The target is the bacterial regulatory protein MarR: MNQRKVIRCLRGLNCMVRRYTHSFAGRREVERLTGNNGWIIGYLADNDGIDIYQKTIEEHFMIARSTTSRILSSLEADGFIIRRSVDSDARLKKIELTDKSRAIREMMYMDIDSLERALLEGFSGRETYELVGYLDRMMENITRAHEQMQI

The starting binder is a 68-residue minibinder: MKTREEEEAEDFQLRVLLEYLRAVRRREEAVARGAPPNSPVKGYYFFAWLLLLPLSFLSAFRIWRRSR

This is the structural model for those sequences.
């Protein structure tokens, strides 16, 4: 049949990654415990040392205020985050991860590590660095070509 | 045949995969400069976790971002 093309390989890889991770037990437990809001815990963990407010989340993710408030209230009620007023402005509530979120984060780390080991088995750090560089160049090429298109 | 919503969710998932790989590269650079091997870097845990989530969540998340 046809030779594999770069585009078909990228879409095929994406499909296989999803099939591989579908059955991860840690993922299911994290989402059960967090009400499908593990992504917030991941976001906050990535931004440790930076003051994150509800408005930061609303603007960064372009999510409605009411939706964001409901999500944060649920996580706070379950003890995974706290919201702390800033002395200078009572409307500003700084969001911080609690120690209870540590167990959630550890389960997340285990699943993420499993994916990384499987995906990048046999790759050196240099090979990974170069691979991402090649993918970035392809994305730039397509973006530029699309902008130049007369449609 | 896939629906339009399924195609859009898969395209977003491919974007998430690429962002995860970019975060992996940033971590490798940090480790090369002396950071601990498991140091947090911007985007690593967020995109890695999004990559593990089902397409139905990614479709909903994409809609949230568009609707403000």
């Amino acid at each position: 049949m046809n030779q594999r093309k770069v585009i078909r390989c990228l879409r095929g890889l994406n499909c296989m990654v999803r099939r591989y991770t579908h059955s991860f037990a840690g993922r299911r437990e994290v989402e059960r415990l967090t009400g499908n809001n593990g992504w917030i815990i991941g976001y906050l963990a990535d931004n440790d040392g930076i003051d994150i407010y509800q408005k930061t989340i609303e603007e960064h993710f372009m999510i409605a205020r009411s939706t964001t408030s409901r999500i944060l209230s649920s996580l706070e009620a379950d003890g995974f985050i706290i919201r702390r007023s800033v002395d200078s402005d009572a409307r500003l509530k700084k969001i911080e991860l609690t120690d209870k979120s540590r167990a959630i984060r550890e389960m997340m780390y285990m699943d993420i590590d499993s994916l990384e080991r499987a995906l990048l088995e046999g790759f050196s750090g240099r090979e990974t660095y170069e691979l991402v560089g090649y993918l970035d160049r392809m994305m730039e090429n397509i973006t530029r070509a699309h902008e130049q298109m007369q449609i | 045949m896939k629906t339009r919503e399924e195609e859009e969710a898969e395209d977003f998932q491919l974007r998430v995969l690429l962002e995860y790989l970019r975060a992996v590269r940033r971590r490798e650079e940090a480790v090369a400069r002396g950071a601990p091997p498991n140091s947090p870097v911007k985007g690593y845990y967020f995109f890695a976790w999004l990559l593990l989530l089902p397409l139905s969540f990614l479709s909903a998340f994409r809609i949230w971002r568009r609707s403000r």

The site is mostly helical. The binder's first helix runs past target N14, R18, V132 and D136, its second lies between target D46 and a largely nonpolar patch around F24, I112 and L115, and its third reaches target W39. Nothing here is measured; every structure and effect is predicted. Each step makes one or two substitutions in the reference, the best design so far.

## Step 1: P40N

Binder P40, in a loop, only grazes target A45. Should P40N be avoided?

Prediction: yes, binding drops. The variant cannot be placed reliably on the target. So faint a contact hardly explains this, but proline's rigidity may help shape the loop.

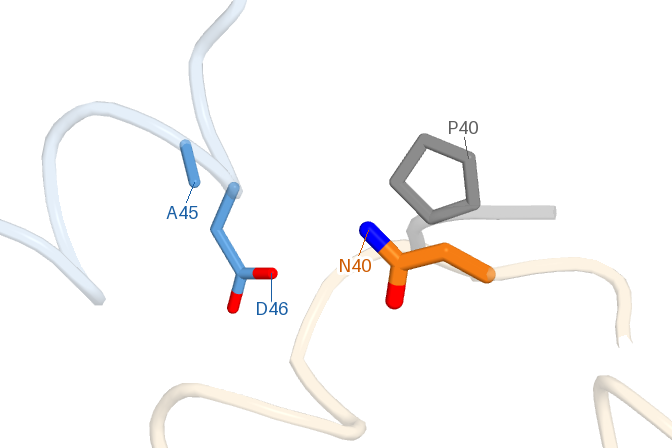
P40N near target A45 and D46, with the old side chain gray, the new one orange and target residues blue. The close-ups each come from a single predicted structure, whose polar contacts are dashed; the text follows the consensus of the predictions, so the two can differ.

## Step 2: L14K/L51G

Binder L14 rests against target N14, and binder L51 against target L115. With L14K/L51G swapped in, is the binder expected to hold on any differently?

Prediction: yes, it holds far less well. No dependable complex emerges. Glycine removes a nonpolar contact and tends to loosen helices, while lysine adds charge near target R11; either could be responsible.

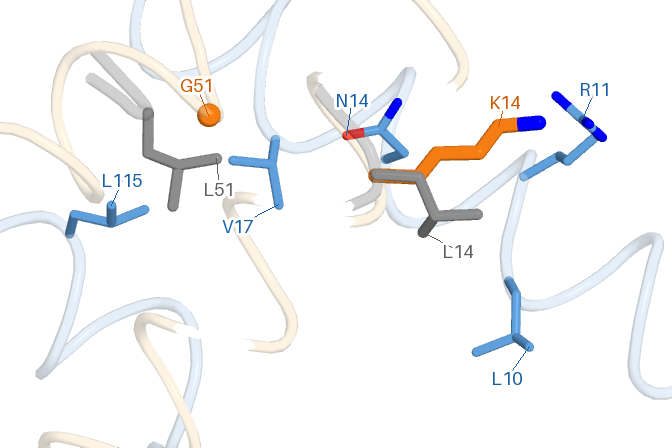
L14K/L51G overlaid on the earlier pose, with target R11, N14 and L115.

## Step 3: E10D

Binder E10 hydrogen-bonds through its backbone to target N14. What is the computed net effect of E10D?

Prediction: a large net loss in binding, with the binder's position left uncertain. A backbone bond does not explain this, though aspartate generally suits helices less well than glutamate.

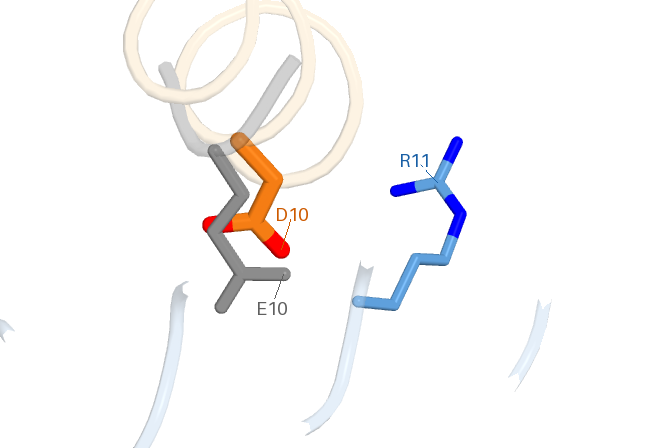
E10D overlaid on the earlier pose, beside target R11.

## Step 4: F57W

Binder F57, in the third helix, leans on target W39. Is F57W a help, a hindrance or neither?

Prediction: a major hindrance to binding. The model finds no convincing arrangement, perhaps because the larger ring does not fit here.

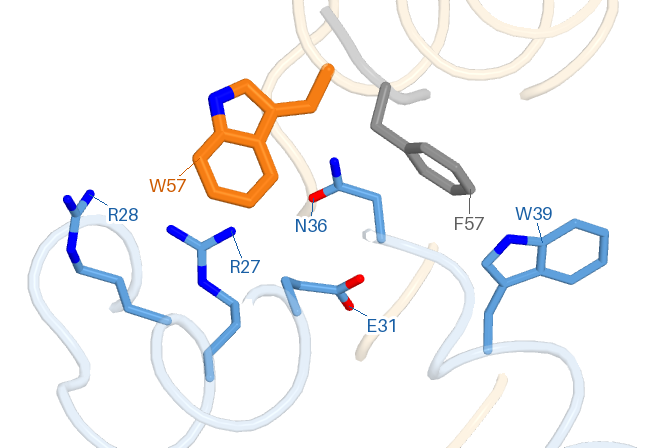
F57W with target R27, E31, N36 and W39.

## Step 5: L53S

Binder L53, in the loop before the third helix, lies against target E31. Would you rate L53S positive, negative or null?

Prediction: strongly positive for affinity. Serine hydrogen-bonds to target E31, and a small hydroxyl group plausibly suits that carboxylate better than leucine does. Nearby, binder L55 moves from target R18 to E31, and binder S56 bonds to the backbone of target W39 as binder F57 leaves that residue. L53S enters the reference.

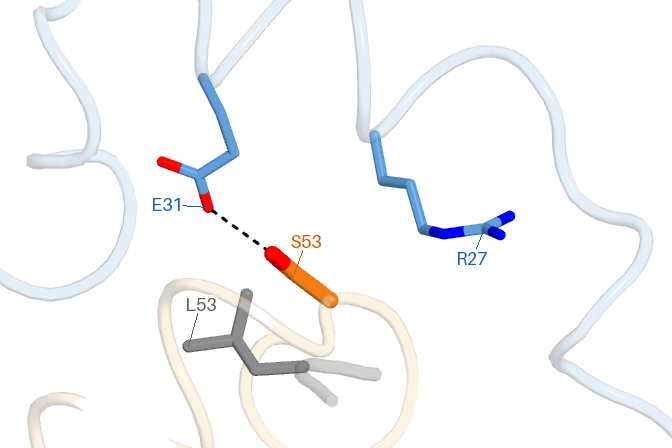
L53S beside target R27 and E31.

## Step 6: L18I/R22Y

Binder L18 touches target L135 and M139, while binder R22 touches target V132 and forms a salt bridge with D136. Should L18I/R22Y be avoided?

Prediction: yes, binding falls sharply, and no trustworthy placement is found. Tyrosine cannot form the salt bridge, and isoleucine branches closer to the backbone, but their effects cannot be separated.

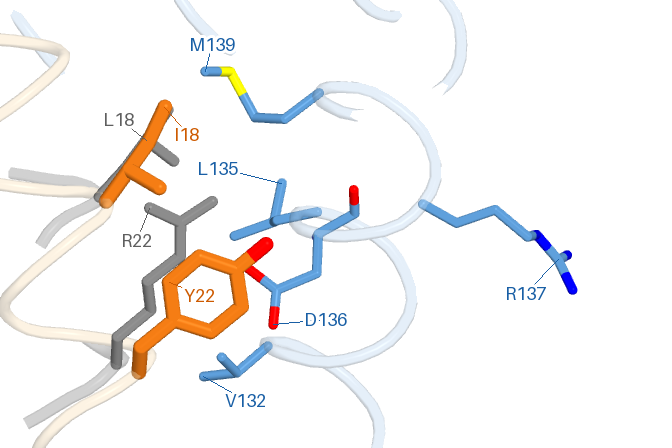
L18I/R22Y overlaid on the earlier pose, with target V132, L135, D136 and M139.

## Step 7: E10D/R22L

Binder E10 now only brushes target N14, and binder R22 still pairs with target D136. Does E10D/R22L change the modelled hold?

Prediction: yes, it weakens. Binder D10 skims target R11, N14 and R18, while binder L22 meets target D136 and M139 without a salt bridge. The missing charge may matter, but E10D was unfavorable alone in the starting design, so R22L cannot be singled out.

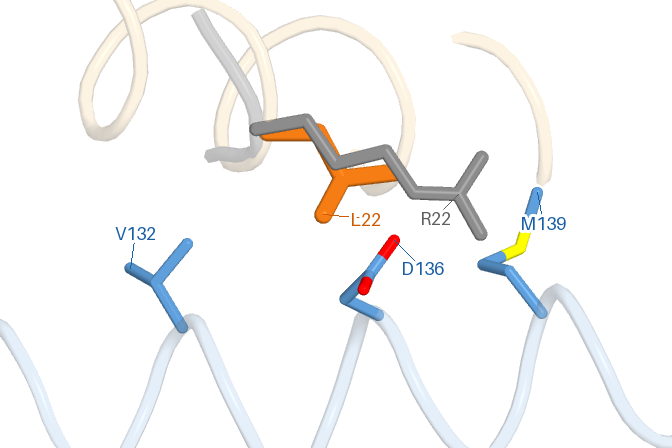
R22L with target V132, D136 and M139.

## Step 8: S39A/L55K

Binder S39 has no lasting contact with the target, and binder L55 sits against target E31. What net effect should we expect from S39A/L55K?

Prediction: a net gain in binding. Binder A39 stays clear of the target, while binder K55 touches target E31 and N36. Lysine may suit these polar, acidic surroundings, although no salt bridge appears and the alanine could act indirectly. Both substitutions are kept.

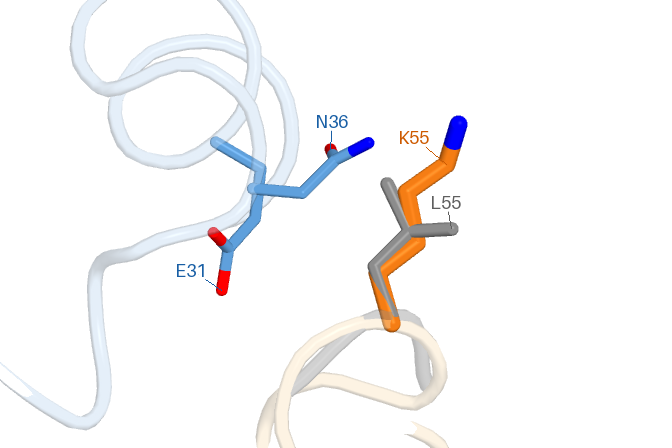
L55K beside target E31 and N36.

## Step 9: L52M

Binder L52 nestles among target T21, F24, D111, I112 and L115, and its backbone hydrogen-bonds to target R27. What is your verdict on L52M: help, hindrance or neither?

Prediction: a serious hindrance to binding. Methionine reaches the same pocket, but the backbone bond disappears, as does the bond from binder W49 to target E31. The pocket may need leucine's shape as well as its nonpolar character.

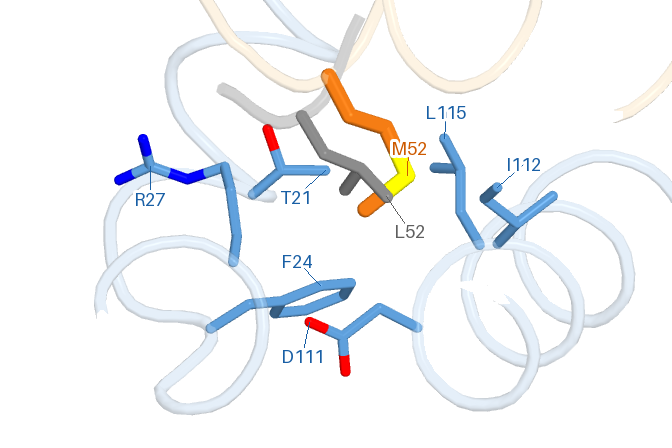
L52M among target T21, F24, R27, D111, I112 and L115.

## Step 10: L14A/F46D

Binder L14 contacts target N14. Binder F46 sits among the target's aromatic W39, Y43 and F61, with its backbone bonded to target D46. Is L14A/F46D positive, negative or null?

Prediction: strongly negative for affinity. The alanine merely grazes target M139, and binder Q13 loses target N14. The new aspartate bonds to target H60, but gives up W39 and brings a like charge near target D46. Repulsion and lost packing could both contribute.

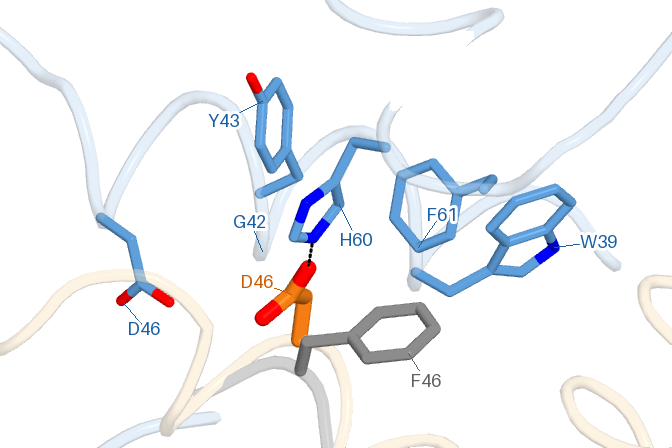
F46D among target W39, Y43, D46, H60 and F61.

## Step 11: R25W

Binder R25 lies along target Y129 and V132 and forms a salt bridge with D136. Should R25W be avoided?

Prediction: yes, binding drops steeply. The variant has no reliable docked position. Arginine probably fits because it offers both a slender nonpolar stem and a charged tip, whereas tryptophan is bulky and neutral.

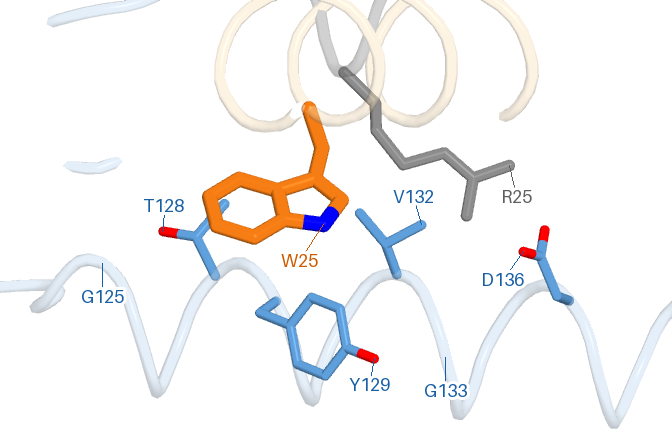
R25W near target Y129, V132 and D136.

## Step 12: L52I

Binder L52 fills the pocket by target F24, I112 and L115, with its backbone bond to target R27. Swap in L52I, and is the hold expected to differ?

Prediction: yes, it loosens. Isoleucine keeps the pocket contacts and touches target R27, but the backbone bond is lost, along with bonds from binder W49 and S56 to target E31. As with methionine, shape seems to matter.

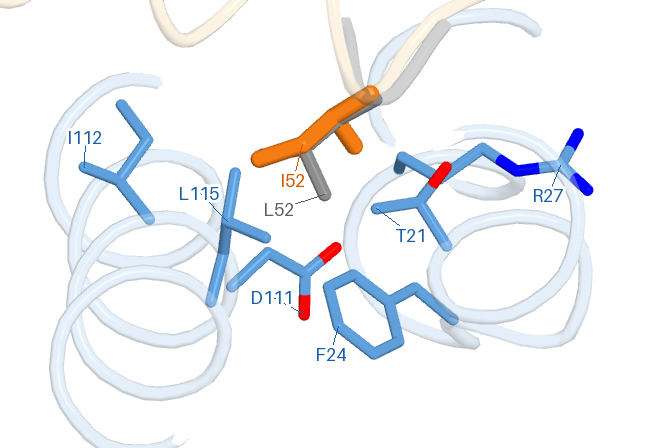
L52I among target T21, F24, R27, D111, I112 and L115.

## Step 13: Q13L/L51M

Binder Q13 hydrogen-bonds to target N14 and touches R18. Binder L51 meets target L115, its backbone bonded to target T21. What is the modelled net effect of Q13L/L51M?

Prediction: a large net loss in binding. Binder L13, whose side chain cannot hydrogen-bond, makes no stable contact, and binder M51 only skims target V17 and L115. Both positions lose their footing, so neither can be blamed alone.

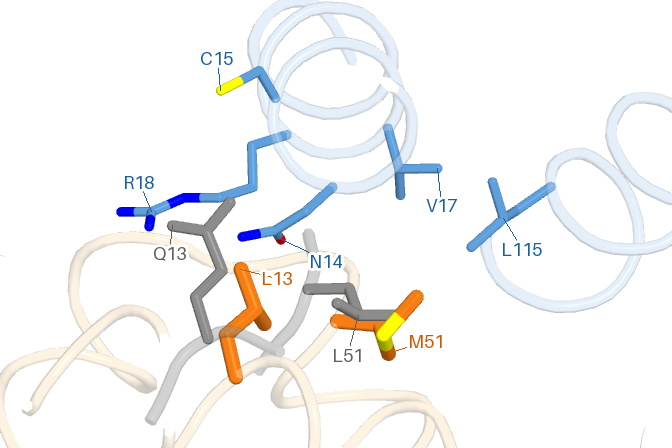
Q13L/L51M with target N14, V17, R18 and L115.

## Step 14: L52D

Binder L52 is surrounded by target T21, F24, D111, I112 and L115. Would you call L52D a help, a hindrance or neither?

Prediction: a severe hindrance to binding, with no credible complex. Aspartate lacks leucine's shape and would likely bury a negative charge among nonpolar groups, close to target D111.

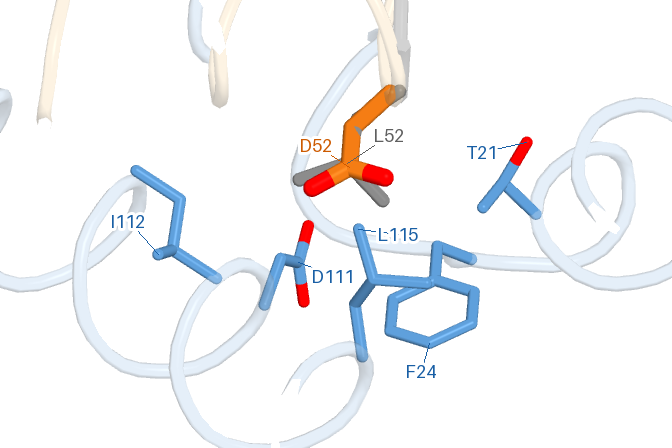
L52D overlaid on the earlier pose, among target T21, F24, D111, I112 and L115.

## Step 15: R22K/S56D

Binder R22 forms a salt bridge with target D136. Binder S56 hydrogen-bonds to target E31 and the backbone of W39. How would you rate R22K/S56D: positive, negative or null?

Prediction: strongly negative for affinity. Lysine keeps the charge yet makes no persistent contact. Aspartate bonds to the backbone of target G38 and W39, but sits near the like-charged E31. The lost salt bridge, the repulsion or both may account for the result.

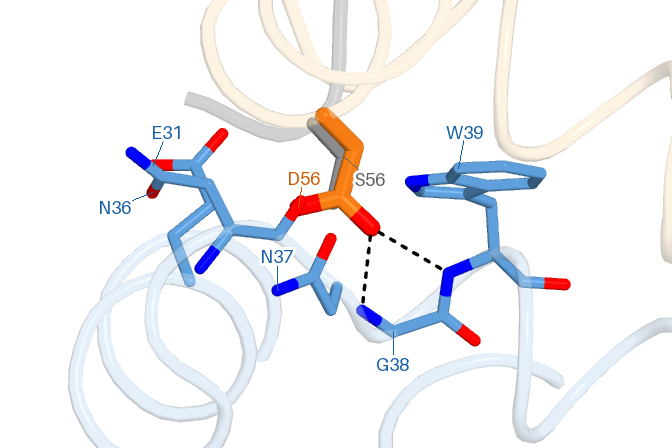
S56D near target E31, N36, G38 and W39.

## Step 16: E28R/Y45L

Binder E28 only brushes target G125. Binder Y45 touches target G42, A45, D46, Y109 and I112, with a backbone bond to D46. Should E28R/Y45L be avoided?

Prediction: no, it boosts binding. Binder R28 forms a salt bridge with target E116 and a hydrogen bond with T128. Binder L45 retains target G42, Y109 and the backbone bond, while binder W49 and S56 lose their bonds to target E31. The new charge pair is a plausible reason, though neither substitution is tested alone. Both join the reference.

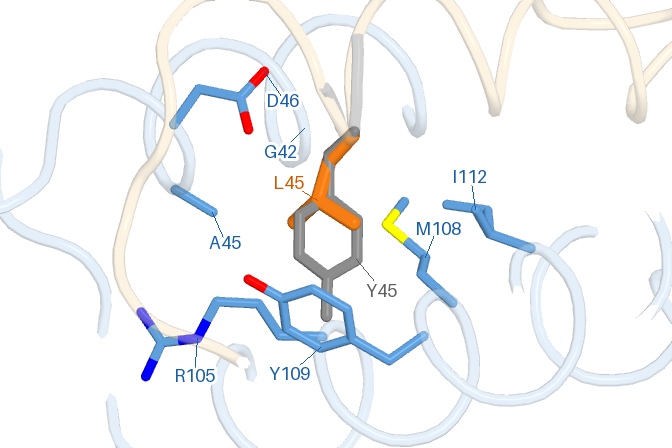
Y45L among target G42, A45, D46, Y109 and I112.

## Step 17: R4E/G43Y

Binder R4 has no regular target partner, and the backbone of binder G43 bonds to target D46. With R4E/G43Y in place, does the computed hold change?

Prediction: not really; it is about the same. Binder E4 also lacks a partner. The new tyrosine keeps the backbone bond, meets target Y43 and hydrogen-bonds to target H60. Binder D11 loses its salt bridge with target R11, however, so gains and losses may cancel. The reference is unchanged.

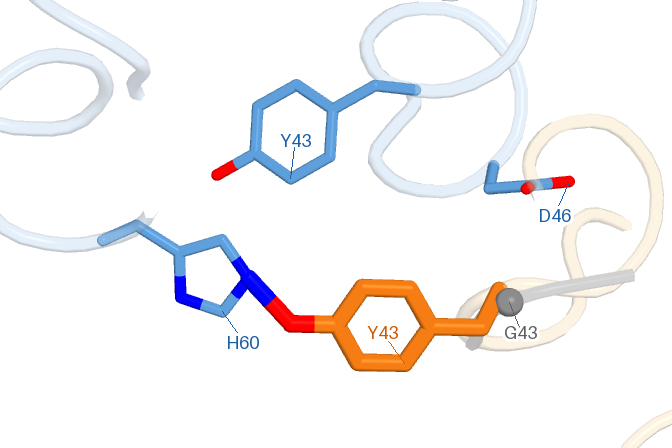
G43Y beside target Y43, D46 and H60.

## The final design

The best design comes from step 16 and carries E28R/S39A/Y45L/L53S/L55K. It is predicted to bind far better than the start, through a confidently modelled interface.

Its sequence is: MKTREEEEAEDFQLRVLLEYLRAVRRRREAVARGAPPNAPVKGYLFFAWLLLSPKSFLSAFRIWRRSR

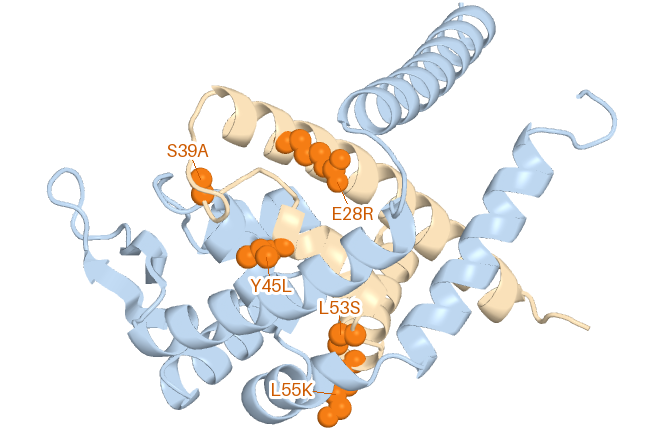
The final complex, with the target pale blue, the binder pale orange and side chains that differ from the start as orange spheres.

## What MarR wants from a binder

The predictions favor leucine at binder position 52, in the pocket by target F24, I112 and L115, over methionine, isoleucine and aspartate. Binder F46, L51 and the untested W49 extend this nonpolar core, while the backbone of binder residues 43 to 46 bonds to target D46.

Around that core, they favor side chains that complement the target's acids. Near target E31, serine at binder 53 is the clearest gain, and lysine at 55 belongs to a favorable pair. Binder R22 and R25 face target D136, and binder R28 faces E116. Only R25 is tested alone among these arginines, but every variant replacing R22 also fares worse.

They also favor keeping binder E10, P40 and F57 and, on the weaker evidence of paired substitutions, Q13, L14 and L18. Avoid aspartate near the target's own acids, as at binder 46, 52 and 56, and tryptophan at 25 or 57. Even a conservative swap can cost predicted affinity, and extra contacts do not guarantee a gain.